The binder, a nanobody, covers a patch of strands and loops on an endonuclease/exonuclease/phosphatase domain-containing protein from the spider Araneus ventricosus. This surface mixes aromatic rings, acidic side chains and exposed backbone.

Target sequence: MLKIVFWNANGIKTKINEFRLFVNKYCPDAILLQETHLRPDRKIFLANYNSYYSYRANQHPQHPSGGTAILIRNNIPHNHIIPPNLRYVEACVVAINFKNQDPITLTSIYVPPTSDTSIFTFDIEVLLQISPNQILCGDYNAHHTSWGCNYDCPRGNSIKAFALQAGLEILAPSTPTKFGTNSANTTDFAIVKKFLYPYETHSISELSSNHNPIKLNFFLQYSIPKYPGKLKTNWKKFKDTLKNSEFINPHFVNTFQDLLF

Starting binder: EVQLVESGGGLVQAGGSLRLSCAASGFTFSSSNMGWYRQAPGKQRVVVASILSNGSTFYPDSVKGRFTISRDNAKNTVYLQMNSLKPEDTAVYYCAKLYGRNINKIDHWGQGTQVTVSS

The two are predicted to dock like this:
């Protein structure tokens, strides 16, 4: 089972202790965060997880804002991916490399409410080109009755039309994810490309934010390599791959270290 | 009218085997996602196996390696082969038609068949 939690934290720094308790309780494989409000080079330290970040550029000096993150278990083989040329959305991307399966790309995505109501889908198209199997979880700031909102907004209409045209699925919890003074809506959900497994998803009324964390479990069977195998490798290609990588999965490094002998 | 009719339940000794069958009618079976669920006395109904129309299957850890779900689209039937049965497997077993791929969204339930595993 692949256990995913995604959450618009609306600032994580003052919430770290409750966040750690939540992670210990739910034991997710991956945690996809939006609106971390972290300054560059600030990190979340969580035992047994590697972390990857996309910080918002040009933050106010006194008011850290935006950014996305992915925290993923150390024992899951993965690599960080820097997406090219995003203009309208914020995203952090990892690829999961389960044995005997095509890579699965996880994306923590945030669509700003001030973005254009349709042009942001060009950035989603860029993200969809990274791999054939895609799971994009986050805060889309989009309302549509087809995923449980009380009304349709222009951004919601654009996502609905885009998903239909591109053959994507929208996986949303059955209860609201975002809460205002007099409103409760579902604006946090997953968009899935060609990942056809049984699943469950729930909005969890925990943690301090105007958004609930969302649990998304896919019921697939996978194996984590116990031992790194011997690989025939092109040492030049391997070195070039490492040169272009932003982060190194400790599990992945152990596998390739066995090849150096 | 959608109908799901379970059969093959009964009493069996621990370590034994049973095969449950679910005859489906009133919908396009070959394009539907199906599952088996069980409810022990005083407990919630939980999934024990699912099979999608594309043949993809799922099993929780409690039954993995012991239970096998299968389908016969020509007979509109879904099966559950239960091997190495334990007293903990004692429950009413329900066939279900899923709404999409969400295992918690059930479009239609069968009436259930009792499975009792004696020690």
């Amino acid at each position: 089972m692949l256990k995913i939690v995604f959450w618009n934290a609306n600032g994580i720094k003052t919430k770290i202790n409750e966040f750690r308790l939540f992670v210990n309780k739910y034991c997710p494989d991956a945690i996809l965060l939006q609106e971390t409000h972290l300054r560059p080079d600030r990190k979340i330290f969580l035992a047994n997880y590697n972390s990857y970040y996309s910080y918002r550029a040009n933050q106010h000096p006194q008011h850290p804002s935006g950014g996305t993150a992915i925290l993923i278990r150390n024992n899951i083989p993965h690599n960080h991916i820097i997406p090219p040329n995003l203009r309208y959305v914020e995203a952090c991307v990892v690829a999961i490399n389960f044995k005997n399966q095509d890579p699965i790309t996880l994306t923590s995505i945030y669509v700003p409410p001030t973005s254009d109501t349709s042009i942001f889908t060009f950035d989603i198209e860029v993200l969809l080109q990274i791999s054939p199997n895609q799971i994009l979880c986050g805060d889309y700031n989009a309302h549509h009755t087809s995923w449980g909102c009380n009304y349709d907004c222009p951004r919601g209409n654009s996502i609905k039309a885009f998903a239909l045209q591109a053959g994507l699925e929208i996986l949303a919890p059955s209860t609201p994810t975002k809460f205002g003074t007099n409103s409760a809506n579902t604006t946090d959900f997953a968009i899935v490309k060609k990942f056809l497994y049984p699943y469950e998803t729930h909005s969890i009324s925990e943690l301090s934010s105007n958004h609930n964390p969302i649990k998304l479990n896919f019921f697939l069977q996978y194996s984590i390599p116990k031992y790194p195998g011997k690989l025939k490798t092109n040492w030049k290609k391997f070195k070039d791959t490492l040169k272009n990588s932003e982060f190194i999965n400790p599990h992945f490094v152990n596998t390739f270290q066995d090849l150096l002998f | 009218e959608v109908q799901l009719v379970e059969s093959g339940g009964g009493l069996v000794q621990a370590g034994g085997s049973l095969r449950l069958s679910c005859a489906a009618s009133g919908f396009t079976f070959s394009s539907s996602n199906m599952g088996w669920y069980r409810q022990a006395p005083g407990k919630q109904r939980v999934v024990v196996a699912s099979i999608l129309s594309n043949g993809s299957t799922f099993y929780p850890d409690s039954v993995k390696g012991r239970f096998t779900i299968s389908r016969d689209n020509a007979k509109n039937t879904v099966y559950l082969q239960m091997n190495s049965l334990k007293p903990e497997d004692t429950a009413v077993y329900y066939c279900a038609k899923l709404y999409g791929r969400n295992i918690n969204k059930i479009d239609h339930w069968g009436q259930g068949t009792q499975v009792t595993v004696s020690s």

Numbering is sequential along each chain, with no antibody scheme. All structures and binding outcomes here are computed rather than measured.

Initially, the binder's CDR2 rests Leu52 against target Tyr197 and Pro198, and Phe58 against target Phe219. In CDR3, Arg101 forms a salt bridge with target Glu169, Arg101 and Ile103 pair backbones with target Tyr199, and Asn104 hydrogen-bonds to target Glu200 and His202. This design is the first reference, meaning the best so far, on which each trial builds.

## Trial 1

Problem: Can a variant changing Ser50 to Val, Phe58 to Trp and Gly100 to Arg out-bind the reference?

Solution: Yes, it is predicted to, and it becomes the reference. In CDR2, Val50 packs against target Pro198, which serine only grazed, and Trp58 keeps the contact with target Phe219. In CDR3, where glycine had no steady partner, Arg100 forms a salt bridge with target Glu169 and hydrogen-bonds to the backbone of Ile170. Binder Leu52 loses target Tyr197. Added packing and charge pairing may both help, but their shares cannot be separated.

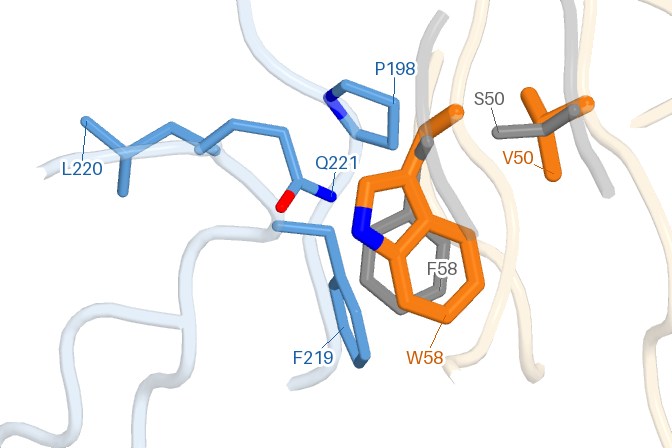
Phe58 to Trp and Ser50 to Val near target Pro198 and Phe219, with old side chains gray, new ones orange and target residues blue. Throughout, dashed lines are the polar contacts of just the one model drawn; some don't hold up in repeat predictions, and the text doesn't count them.

## Trial 2

Problem: Is complex formation favoured or disfavoured by changing Ile103 to Val and Lys105 to Arg?

Solution: Favoured, the model says, and both changes carry forward. The shorter Val103 keeps its backbone bond to target Tyr199 and its contact with Phe219, and now also packs against Tyr199. Neither side chain at binder position 105 steadily touches the target, so valine is the likelier, though unproven, cause.

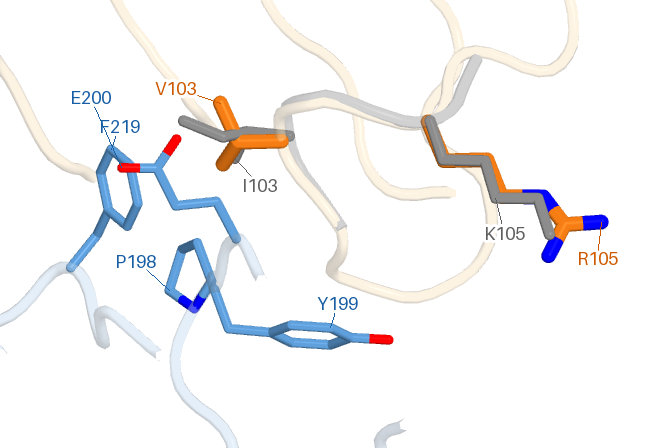
Ile103 to Val and Lys105 to Arg, with target Tyr199 and Phe219.

## Trial 3

Problem: Would changing Val50 to Ser, Trp58 to Phe and Val103 to Ile make binding weaker or stronger?

Solution: Far weaker, by prediction, so the reference stands. Ser50 scarcely reaches target Pro198, and Ile103 gives up packing against target Tyr199, although Phe58 still meets Phe219. Binder Arg100 remains, suggesting that these nonpolar positions matter as a group alongside the charge pairing.

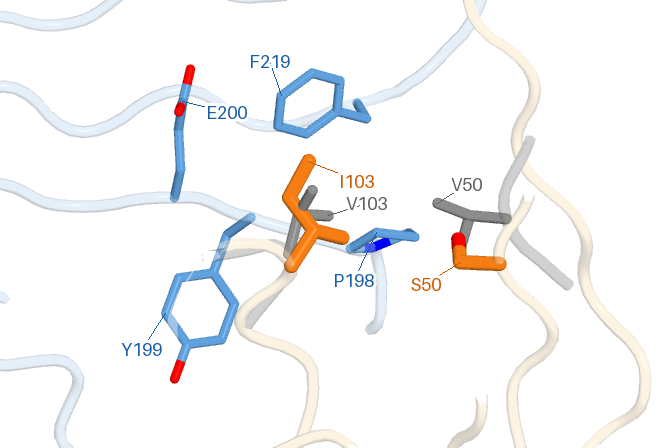
Val103 to Ile and Val50 to Ser, with target Pro198, Tyr199 and Phe219.

## Trial 4

Problem: Which direction does binding move on changing Arg100 to Pro?

Solution: Steeply downward in the model, which finds no reliable placement for the variant. Proline cannot supply arginine's salt bridge to target Glu169 or its hydrogen bond to Ile170, and its ring may also distort CDR3. The reference keeps Arg100.

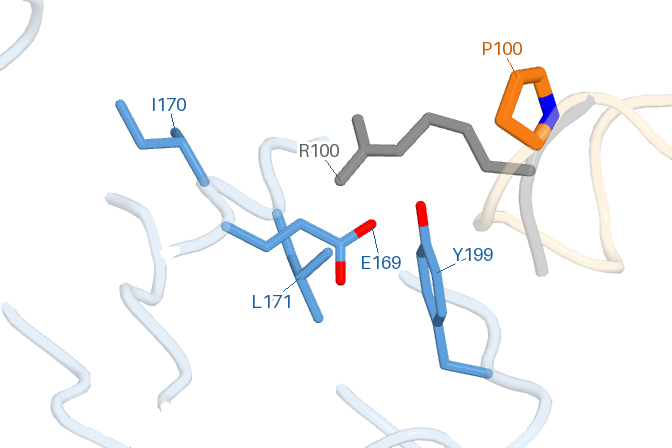
Arg100 to Pro, laid onto the reference's pose, near target Glu169 and Ile170.

## Trial 5

Problem: True or false: changing Leu52 to Tyr, Tyr59 to Gln and Val103 to Ile would cost some binding.

Solution: True; the predicted loss is large, and the changes are dropped. In the reference, Leu52 lies against target Pro198, Tyr59 brushes target Gln221, and Val103 meets target Tyr199 and Phe219. Larger residues at 52 and 103 might crowd the interface, but the variant's placement is too uncertain to tell.

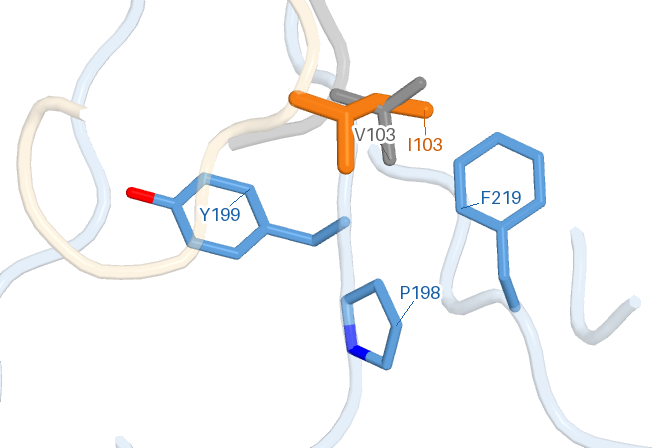
Val103 to Ile beside target Pro198, Tyr199 and Phe219.

## Trial 6

Problem: Does a variant changing Leu52 to Val, Arg100 to Val and Asn102 to Ile bind more tightly than the reference?

Solution: No, it is expected to bind far less tightly and is set aside. Val52 and Ile102 preserve contact with target Pro198 and Tyr199, respectively, but the short, uncharged Val100 loses target Glu169 and Ile170. That loss plausibly outweighs new contacts from binder Trp58 and Tyr59 to target Gln221, and from Arg101 to the backbone of target Leu196.

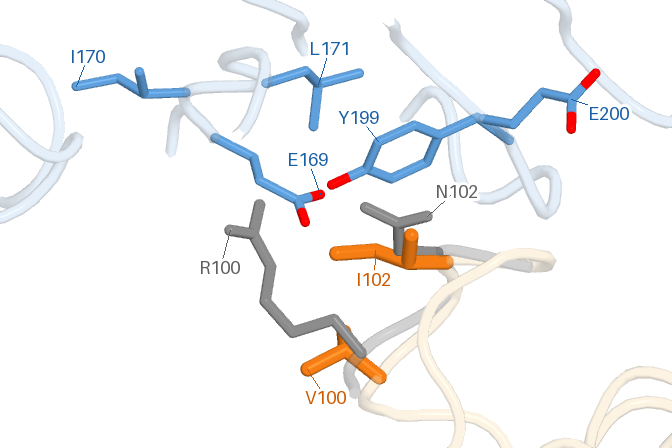
Arg100 to Val and Asn102 to Ile, with target Glu169, Ile170 and Tyr199.

## Trial 7

Problem: Can a variant changing Arg101 to His, Asn102 to Val and Asn104 to Thr out-bind the reference?

Solution: No, it falls far short in the prediction. His101 hydrogen-bonds to the backbone of target Leu196, but lacks arginine's salt bridge to Glu169 and its bonds to the Phe195 and Tyr197 backbone. Thr104 touches target Glu200 and His202 without hydrogen bonding, while Val102 still meets Tyr199. Binder Arg100 also loses its packing against target Glu169 and its bond to Ile170. The thinner polar network probably explains the drop, and the reference stays.

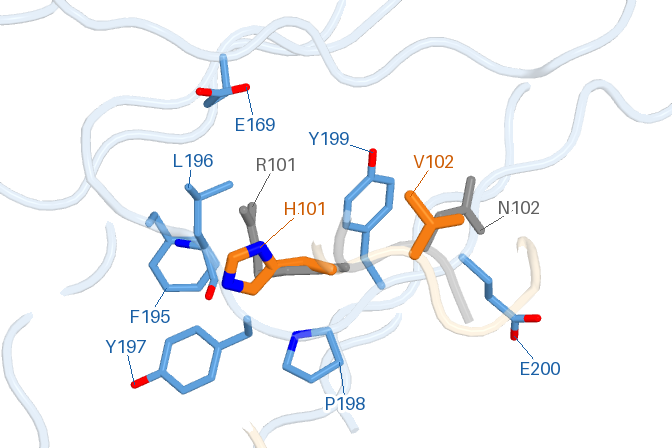
Arg101 to His and Asn102 to Val, with target Glu169 and Phe195 through Glu200.

## Trial 8

Problem: Is complex formation favoured or disfavoured by changing Arg101 to Val?

Solution: Strongly disfavoured, as computed, so Arg101 stays. No dependable bound structure emerges. Valine is presumably too short and nonpolar to replace a side chain that lies along target Leu196, Tyr197 and Tyr199 while pairing with Glu169.

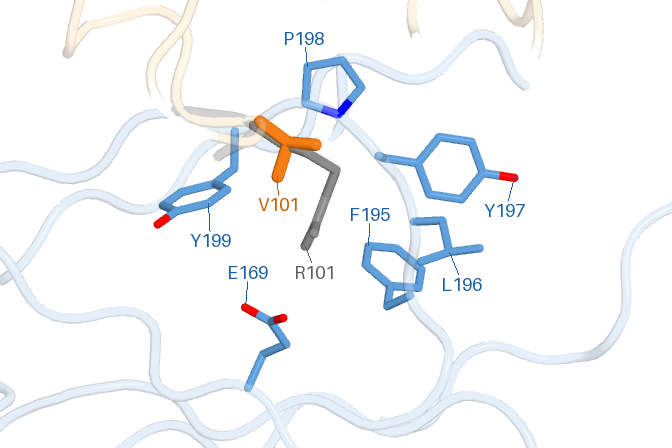
Arg101 to Val near target Glu169 and Phe195 through Tyr199.

## Trial 9

Problem: Would changing Trp58 to Met make binding weaker or stronger?

Solution: Weaker, most likely, according to the model, and Trp58 is retained. Methionine still reaches target Phe219, so the contacts alone do not explain the loss. A broad, rigid ring may suit that aromatic partner better than a flexible chain does.

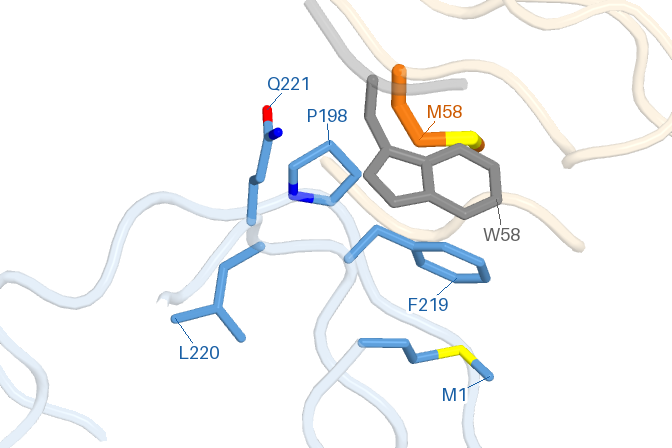
Trp58 to Met, with target Met1, Pro198 and Phe219.

## Trial 10

Problem: Which direction does binding move on changing Asn104 to Ser?

Solution: Upward, by prediction, making this variant the reference. Serine keeps the hydrogen bonds to target Glu200 and His202 while shedding asparagine's packing against His202. With no contact gained at this position, one inference is that a compact hydroxyl satisfies the same partners with less crowding.

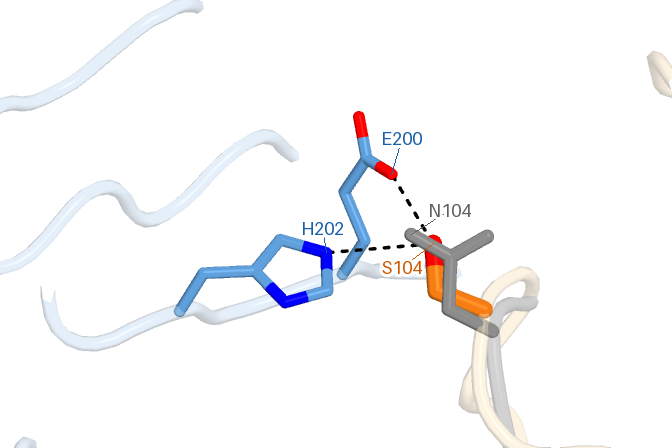
Asn104 to Ser beside target Glu200 and His202.

## Trial 11

Problem: True or false: changing Asn102 to Gly and Ser104 to Ile would cost some binding.

Solution: True; predicted binding falls sharply, and neither change is kept. The variant cannot be placed with confidence. Glycine removes the side chain that rested on target Tyr199 and may loosen CDR3, while isoleucine has no hydroxyl for target Glu200 and His202. Either could be responsible.

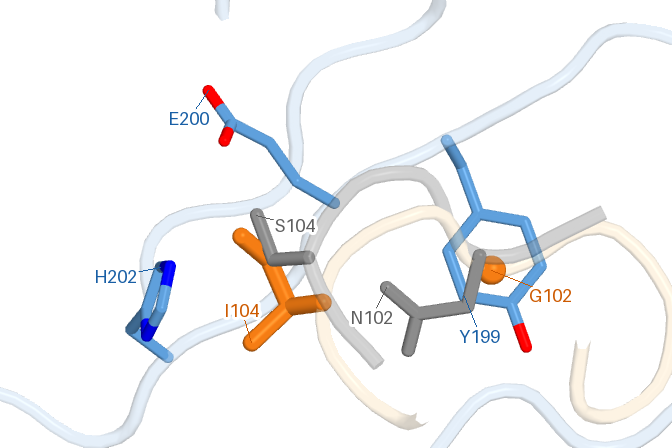
Ser104 to Ile and Asn102 to Gly, with target Tyr199, Glu200 and His202.

## Trial 12

Problem: Does a variant changing Arg100 to Gly, Val103 to Ile and Ser104 to Asn bind more tightly than the reference?

Solution: No, far less tightly in the model, so the reference holds. Gly100 loses target Glu169 and Ile170, and binder Trp58 loses a contact it makes with target Met1 in the reference. Ile103 and Asn104 keep the existing partners. Removing arginine is a likely cause, though asparagine has already fared worse than serine on its own.

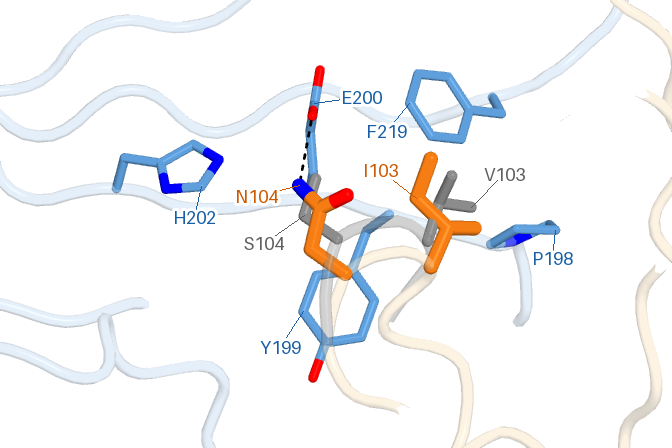
Val103 to Ile and Ser104 to Asn, with target Tyr199, Glu200, His202 and Phe219.

## Trial 13

Problem: Can a variant changing Arg101 to Gln out-bind the reference?

Solution: No, its computed binding falls far short, and it is discarded. Glutamine still lies against target Tyr197 and Tyr199 and pairs backbones with Tyr199, and binder Val103 gains target Pro198. However, the salt bridge to target Glu169, the bonds to the Phe195 and Tyr197 backbone, and the Leu196 contact vanish. Polarity apparently cannot replace arginine's charge and reach.

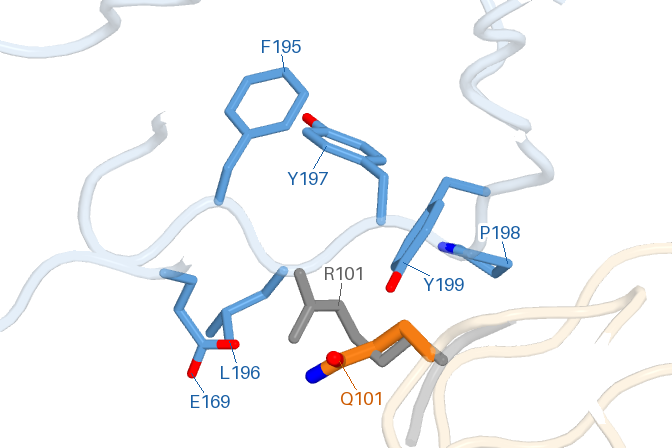
Arg101 to Gln near target Glu169 and Phe195 through Tyr199.

## Trial 14

Problem: Is complex formation favoured or disfavoured by changing Leu52 to Phe, Trp58 to Phe and Arg100 to Tyr?

Solution: Heavily disfavoured in the prediction, leaving the reference unchanged. The phenylalanines settle against target Pro198, which binder Val50 no longer contacts. Neutral Tyr100 only skims target Glu169, Arg101 stops packing against target Tyr197, and Ser104 loses its bond to target Glu200. Lost charge and rearranged packing may both contribute.

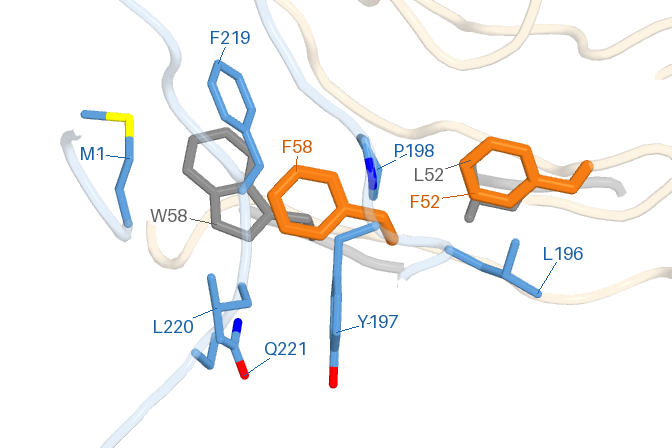
Trp58 to Phe and Leu52 to Phe, with target Tyr197, Pro198 and Phe219.

## Trial 15

Problem: Would changing Leu52 to Gly and Arg101 to Gly make binding weaker or stronger?

Solution: Much weaker, the model predicts, and neither change carries forward. Gly52 hardly reaches target Pro198, Gly101 retains only its backbone bond to target Tyr199, and Arg100 loses target Ile170. Binder Asn33 and Leu98 now meet target Pro198, and binder Ser56 meets Tyr197, but this seems a poor substitute for the missing side chains.

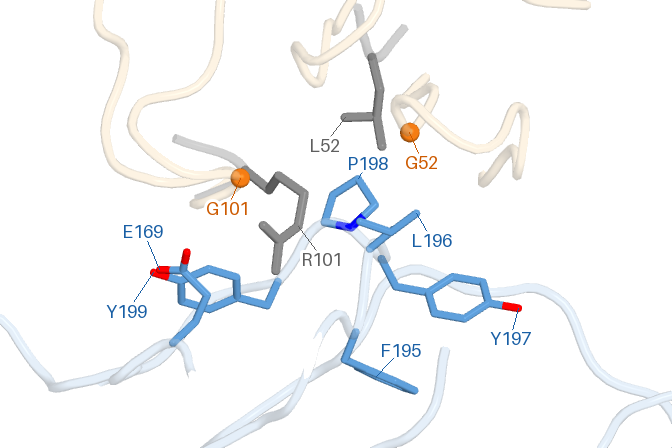
Arg101 to Gly and Leu52 to Gly, with target Glu169, Pro198 and Tyr199.

## What the target wants

The best design comes from trial 10 and is predicted to bind far better than the start. It carries Ser50 to Val, Phe58 to Trp, Gly100 to Arg, Ile103 to Val, Asn104 to Ser and Lys105 to Arg.

Final binder: EVQLVESGGGLVQAGGSLRLSCAASGFTFSSSNMGWYRQAPGKQRVVVAVILSNGSTWYPDSVKGRFTISRDNAKNTVYLQMNSLKPEDTAVYYCAKLYRRNVSRIDHWGQGTQVTVSS

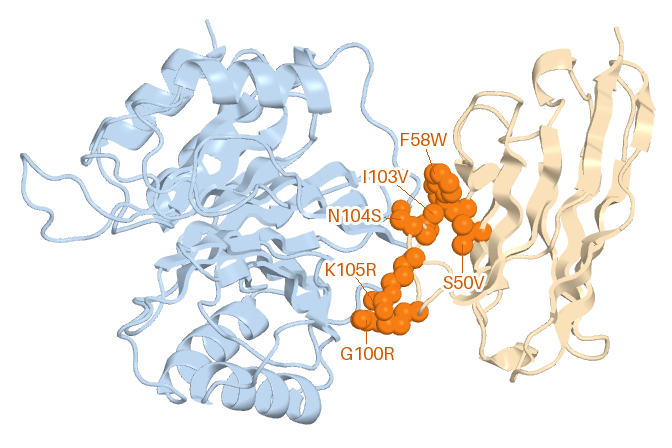
The final complex, with the target pale blue, the binder pale orange and side chains that differ from the start as orange spheres.

The predictions favour arginines at binder positions 100 and 101, where long, positive side chains reach target Glu169 and nearby backbone. The following CDR3 residues track the target's strand, with Asn102 against Tyr199, a compact valine at 103 pairing backbones with Tyr199 and touching Phe219, and a small hydrogen-bonding serine at 104 for Glu200 and His202.

In CDR2, they favour moderate aliphatic side chains at 50 and 52 against target Pro198, and tryptophan at 58 against target Met1 and Phe219. Framework Lys64 also bonds to target Gln221, though its contribution is untested, and the preferences at 50, 52, 102 and 103 rest on combined changes.

The predictions argue against replacing either arginine, even with a polar residue, trading Trp58 for a smaller side chain, or putting a branched, more hydrophobic residue at 104.